# Side-chain substitutions in a minibinder against a Neobacillus kinase

The target is a serine/threonine-protein kinase from Neobacillus, possibly a single domain of the full protein.

Target sequence: MHEIKNGRYKYIPEHIGEGRTSQVFKGIDTTSNREVAIKRMKNREEARIESDIMKKVPKHPFLCEFIDCFEDQLYAYIVMGYMNGERLGFYKYGNIYPQNKAIEITLNILEGIEPFHKAGLLHCDLSPHNILLSKDQKTIQIIDFGCTVHKDMDGHFNGKPMIGTLGFYPPEQKMKGRSPLNDSTDLYSIACILLYLLNGKAPFFIEKACNQVKNPALQNVLRKATSYKKSDRYQSAHDLLMAISSLRKSM

Starting minibinder sequence: SVKSLEKEELKEIRKKAKRLVDHNFSEEEIKSMSAEEIVELLKELGLVDLDSEESKELIKRLNRMRDEGSDPESILGYLKDVVAHSFAMEILRQ

All structures and binding effects described here are computational predictions, not experimental measurements.

## Trial 1: K11→I

The substitution K11→I is predicted to be tolerated, ranking about level with the starting design. K11, in the binder's first helix, only grazes the target's R20, and isoleucine makes no lasting contact at all. Removing a positive charge near an arginine might seem helpful, but the two are probably too loosely associated for it to matter. The starting design remains the current lead.

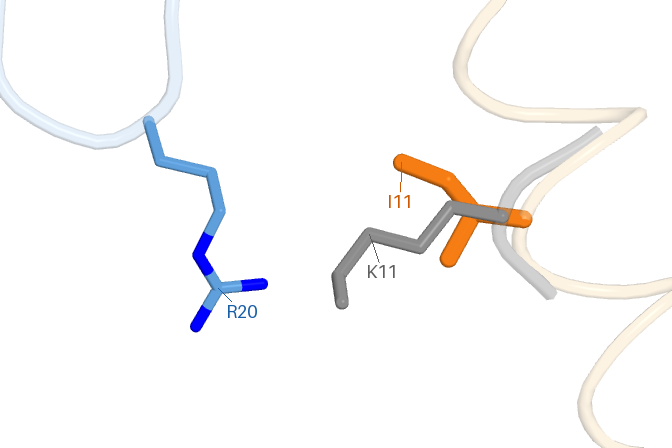
K11→I near the target's R20, with the old side chain in gray, the new one in orange and the target in blue. Dashes in these pictures mark polar contacts in a single prediction; some don't hold up in repeat predictions, and the text doesn't count them.

## Trial 2: L5→Q

With L5→Q, predicted affinity is essentially unchanged. L5 lies in the binder's N-terminal loop and forms a main-chain hydrogen bond with the target's Y91, whereas Q5 has no persistent partner.

The contacts around it shift. The binder's K3 gains a salt bridge to the target's E86, and both K3 and E6 settle against the target's F90. Meanwhile the binder's V2 leaves the target's G94, and its M89 and L92 leave Y93. The loop appears able to trade one arrangement for another of similar worth. The substitution is not kept.

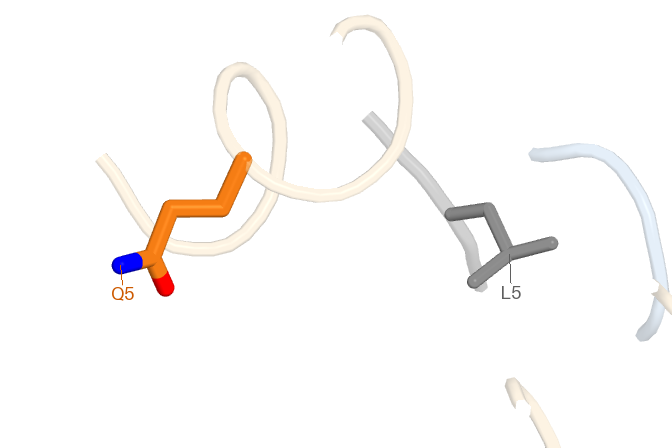
L5→Q, with the old binder superimposed on the new pose and no target residue near enough to be drawn.

## Trial 3: E54→K

E54→K scores far below the current lead in the prediction. E54, in the binder's fourth helix, rests against the target's F205 and K208 and forms a salt bridge with the latter. The lysine variant cannot be placed on the target with confidence, so its contacts are unknown. A likely explanation is the loss of glutamate's fit at this site, perhaps aggravated by a positive charge facing K208. E54 stays.

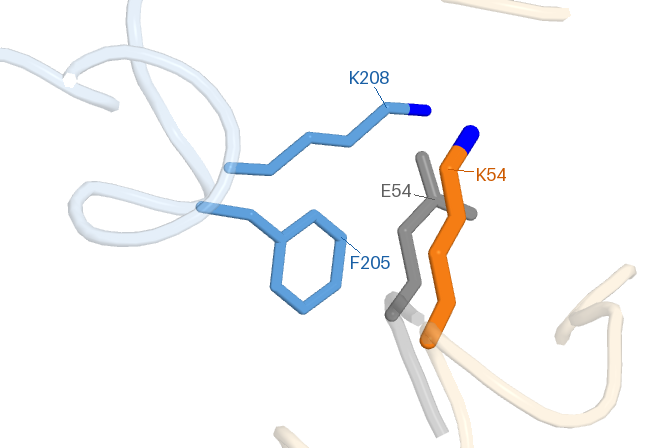
E54→K beside the target's F205 and K208, with the variant overlaid on the earlier design's pose.

## Trial 4: E54→D

Predicted affinity decreases sharply with E54→D. Aspartate keeps the salt bridge to the target's K208 and the contact with F205, but it no longer packs against K208. The binder's neighbouring E53 also loses its hydrogen bond to the target's N211.

Charge alone therefore seems insufficient. Glutamate's extra methylene may let it lie along the lysine while pairing with its charged tip, a geometry the shorter acid cannot reproduce. The current lead is unchanged.

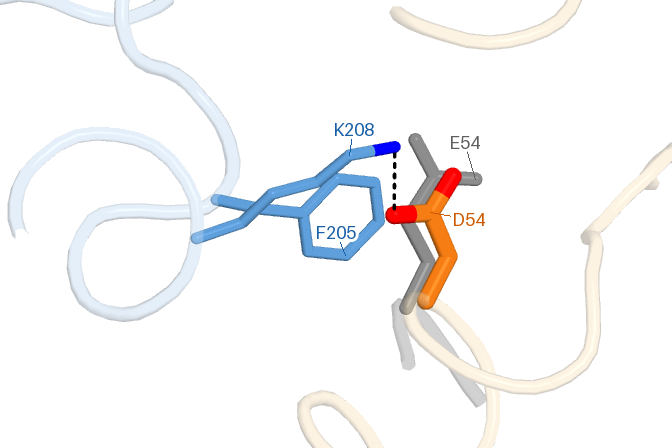
E54→D with the target's F205 and K208.

## Trial 5: D81→T/A88→M

The pair D81→T/A88→M is predicted to be severely damaging and is discarded. Both positions are in the binder's fifth helix. D81 sits against the target's L166 and F204, hydrogen-bonds to Y169 and forms a salt bridge with K174, while the small A88 lies against the target's Y91.

No reliable binding arrangement emerges for the variant. Threonine cannot supply the salt bridge, and methionine might crowd Y91, but either substitution or both could be responsible.

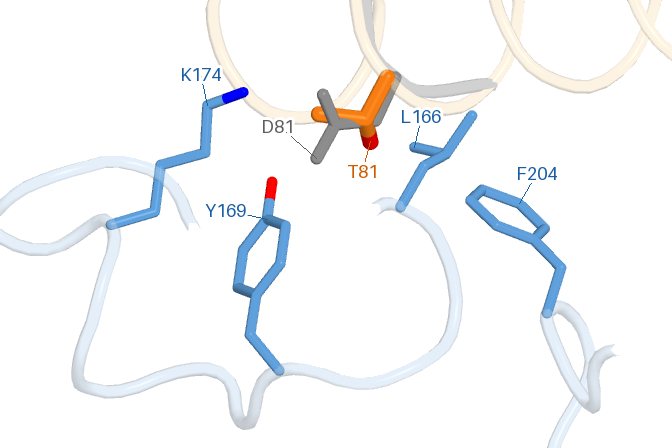
D81→T among the target's L166, Y169, K174 and F204, with the variant placed on the earlier design's pose.

## Trial 6: E68→D

E68→D comes out ahead in the prediction and becomes the current lead. In the binder's fourth helix, E68 simply rests against the target's Y228, whereas D68 forms a hydrogen bond with it. Elsewhere, the binder's R61 gains contact with the target's P171, and its R64 forms a salt bridge with the target's E207. At the N-terminus, V2 loses touch with the target's Y93.

The shorter side chain may position its carboxylate better and let this part of the helix settle more closely. The same shortening that is costly at position 54 helps here, so the best length of an acid depends on its surroundings.

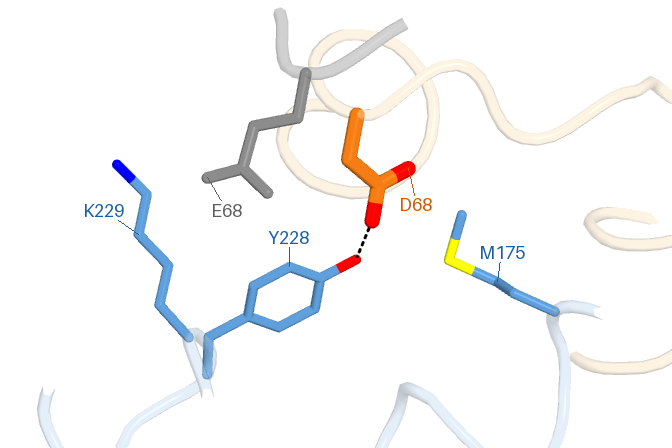
E68→D near the target's M175, Y228 and K229.

## Trial 7: V2→P/E54→M

V2→P/E54→M ranks far worse in the prediction than the current lead, which is retained. The binder's V2 has no stable contact with the target in that lead, while E54 still engages the target's F205 and K208. The variant's position on the target is uncertain.

Methionine offers a long side chain for packing but no charge to pair with K208. Given the earlier results at position 54, it is the likelier cause, although the proline is not tested alone.

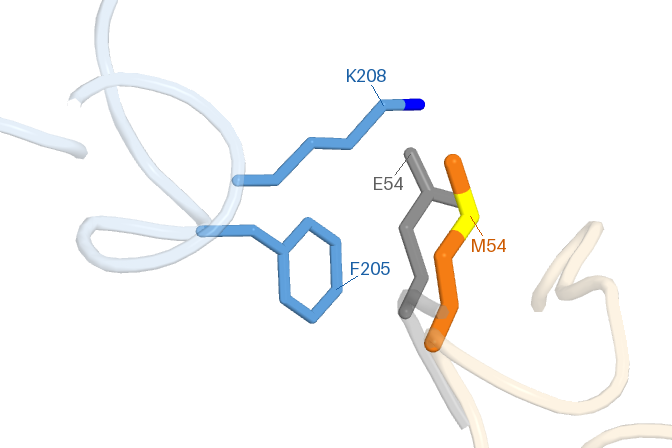
E54→M next to the target's F205 and K208, with the variant superimposed on the earlier design's pose.

## Trial 8: L50→M/E54→P

Combining L50→M with E54→P greatly decreases predicted affinity. The binder's L50, in a loop before the fourth helix, shares the target's F205 with E54, so both substitutions alter the same patch. The variant has no dependable docked structure.

Leucine to methionine is usually a mild exchange. Proline removes the charge that pairs with the target's K208 and lacks the backbone NH used in helical hydrogen bonding. It is the stronger suspect, though the effects cannot be separated. Neither is carried forward.

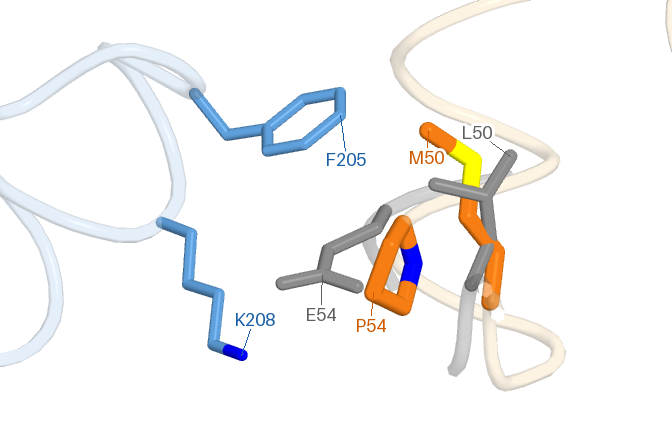
L50→M/E54→P around the target's F205 and K208, with the variant overlaid on the earlier design's pose.

## Trial 9: E54→R

E54→R falls far behind in the prediction and is set aside. Glutamate's contacts with the target's F205 and K208 give way to a complex that cannot be modelled with confidence. Arginine is long and can stack on aromatic rings, but like lysine it would bring a positive charge to K208. Reach without the complementary charge appears inadequate.

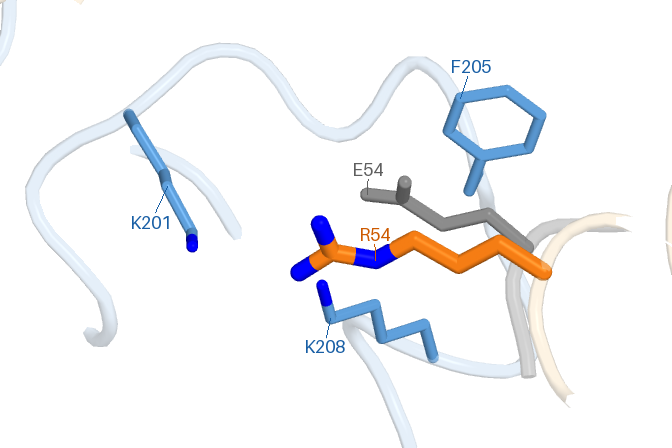
E54→R near the target's K201, F205 and K208, with the variant placed on the earlier design's pose.

## Trial 10: E54→G

The prediction for E54→G is strongly damaging, and again no trustworthy placement is found. Glycine has no side chain to meet the target's F205 or K208, and it tends to loosen helices. Since it adds neither bulk nor positive charge, clashes and repulsion cannot account for every result at this position. The common thread seems to be the loss of glutamate's combined length and charge. The current lead keeps E54.

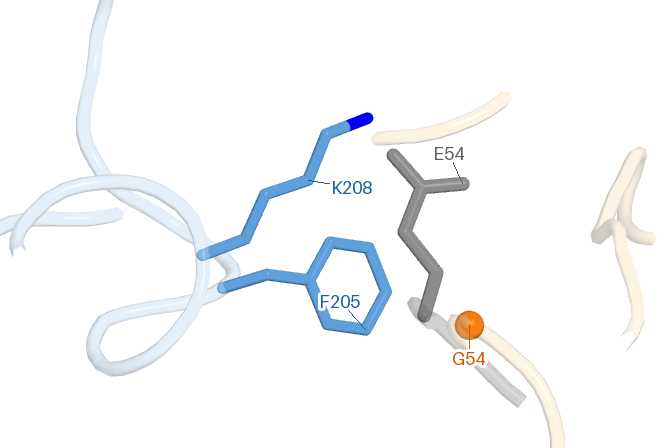
E54→G by the target's F205 and K208, with the variant superimposed on the earlier design's pose.

## Trial 11: E57→K/R64→Y

With E57→K/R64→Y, the design scores far below the current lead in the prediction. Both positions belong to the binder's fourth helix. E57 packs against the target's F205 and E207 and hydrogen-bonds to the backbone of I206, E207 and K208. R64 forms a salt bridge with the target's E207 and lies against Y228. How the variant would sit is unresolved.

Because E57 is close to the like-charged E207, a lysine might look attractive. However, backbone NH groups at the start of a helix, as in this stretch of the target, favor an acceptor such as a carboxylate, which lysine lacks. Tyrosine at position 64 also gives up a salt bridge, so the cause remains ambiguous. Both substitutions are dropped.

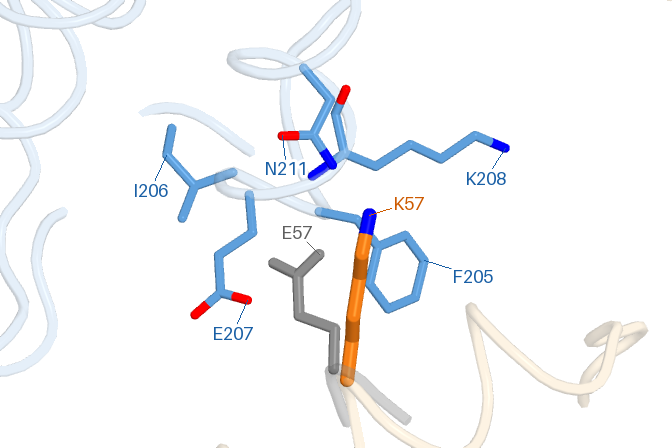
E57→K among the target's F205, I206, E207, K208 and N211, with the variant overlaid on the earlier design's pose.

## Trial 12: E57→P

On its own, E57→P ranks much worse in the prediction and yields no convincing complex. Like lysine, proline has no side-chain acceptor for the target's backbone at I206, E207 and K208. This supports the idea that those hydrogen bonds matter, although proline may also distort the binder's helix. E57 is retained.

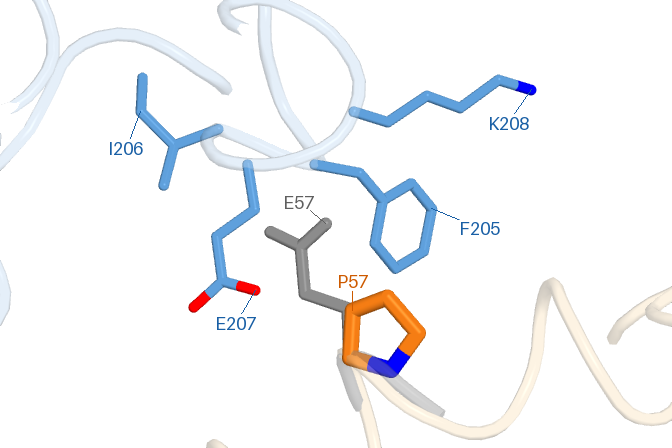
E57→P beside the target's F205, I206, E207 and K208, with the variant placed on the earlier design's pose.

## Trial 13: L50→F/L92→P

L50→F/L92→P is predicted to be damaging and does not replace the current lead. Phenylalanine at position 50 rests on the target's F205 as leucine does. Near the end of the binder's fifth helix, L92 packs against the target's K92 and Y93, whereas proline only brushes K92.

The binder's A88 gains a backbone hydrogen bond to the target's K92, but its K7 loses contact with the target's H129 and its Y78 with F204. Reduced packing and a disturbed helix end are plausible causes, though a cost from the bulkier F50 cannot be excluded.

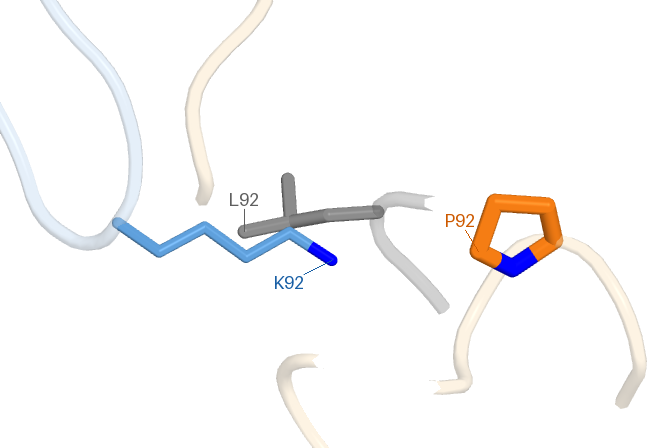
L92→P next to the target's K92, with the old binder superimposed on the new pose.

## Trial 14: R64→V/S74→D

Predicted affinity increases with R64→V/S74→D, and the pair joins D68 in the current lead. The binder's V64 keeps the contact with the target's Y228 but gives up arginine's salt bridge to E207. In the binder's fifth helix, S74 only skims the target's K174, whereas D74 packs against M175 and hydrogen-bonds to the backbone of K176.

The binder's R14 regains a hydrogen bond to the target's Y169 that the starting design has, and its D81 now packs against the target's K174. The contacts of the binder's R61 with P171 and Y78 with F204 are lost. An acid plausibly suits this lysine-rich loop of the target, but neither substitution is tested alone, so the gain belongs to the pair. The salt bridge from position 64 is evidently dispensable in this combination.

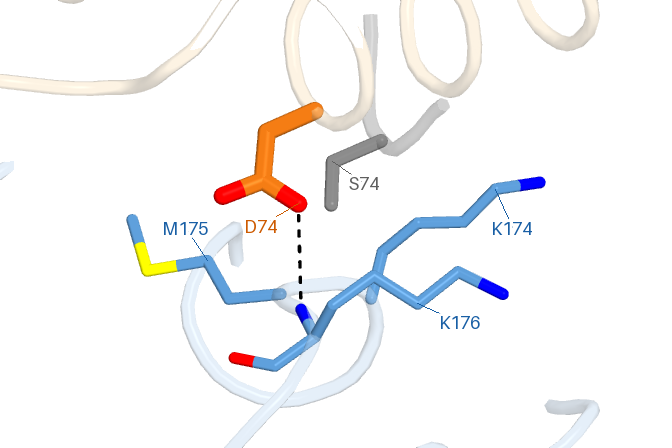
S74→D with the target's K174, M175 and K176.

## The final design

The best design overall carries R64→V/E68→D/S74→D. It ranks better than the starting design in the prediction, and its interface is modelled with confidence.

Final minibinder sequence: SVKSLEKEELKEIRKKAKRLVDHNFSEEEIKSMSAEEIVELLKELGLVDLDSEESKELIKRLNVMRDDGSDPEDILGYLKDVVAHSFAMEILRQ

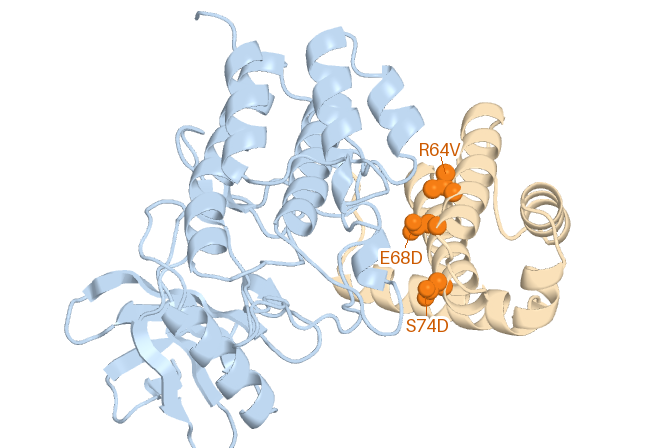
The final complex, with the target in pale blue, the binder in pale orange and the side chains that differ from the start as orange spheres.

## What the predictions favor against this target

The clearest preference is for glutamate at binder position 54, where it packs against the target's F205 and K208 and pairs with the lysine's charge. Glutamate is also favored at position 57, facing the target's backbone from I206 to K208, although the evidence there is thinner. The predictions argue against shortening, removing or reversing the acid at 54, and against proline in this stretch of helix.

Near the target's Y228, they favor aspartate over glutamate at binder position 68. In the final design D68 packs against that tyrosine without the earlier hydrogen bond, so the bond may not be the whole reason. Valine at 64 and aspartate at 74 are favored together, reaching the target's Y228 and its M175 and K176, respectively.

On the evidence of paired substitutions only, the binder should keep an acid at 81 for the target's Y169 and K174, a small residue at 88 against Y91, and leucines at 50 and 92 against F205 and K92, respectively. Binder positions 5 and 11 appear more permissive, with the substitutions tried there bringing neither a predicted gain nor a loss.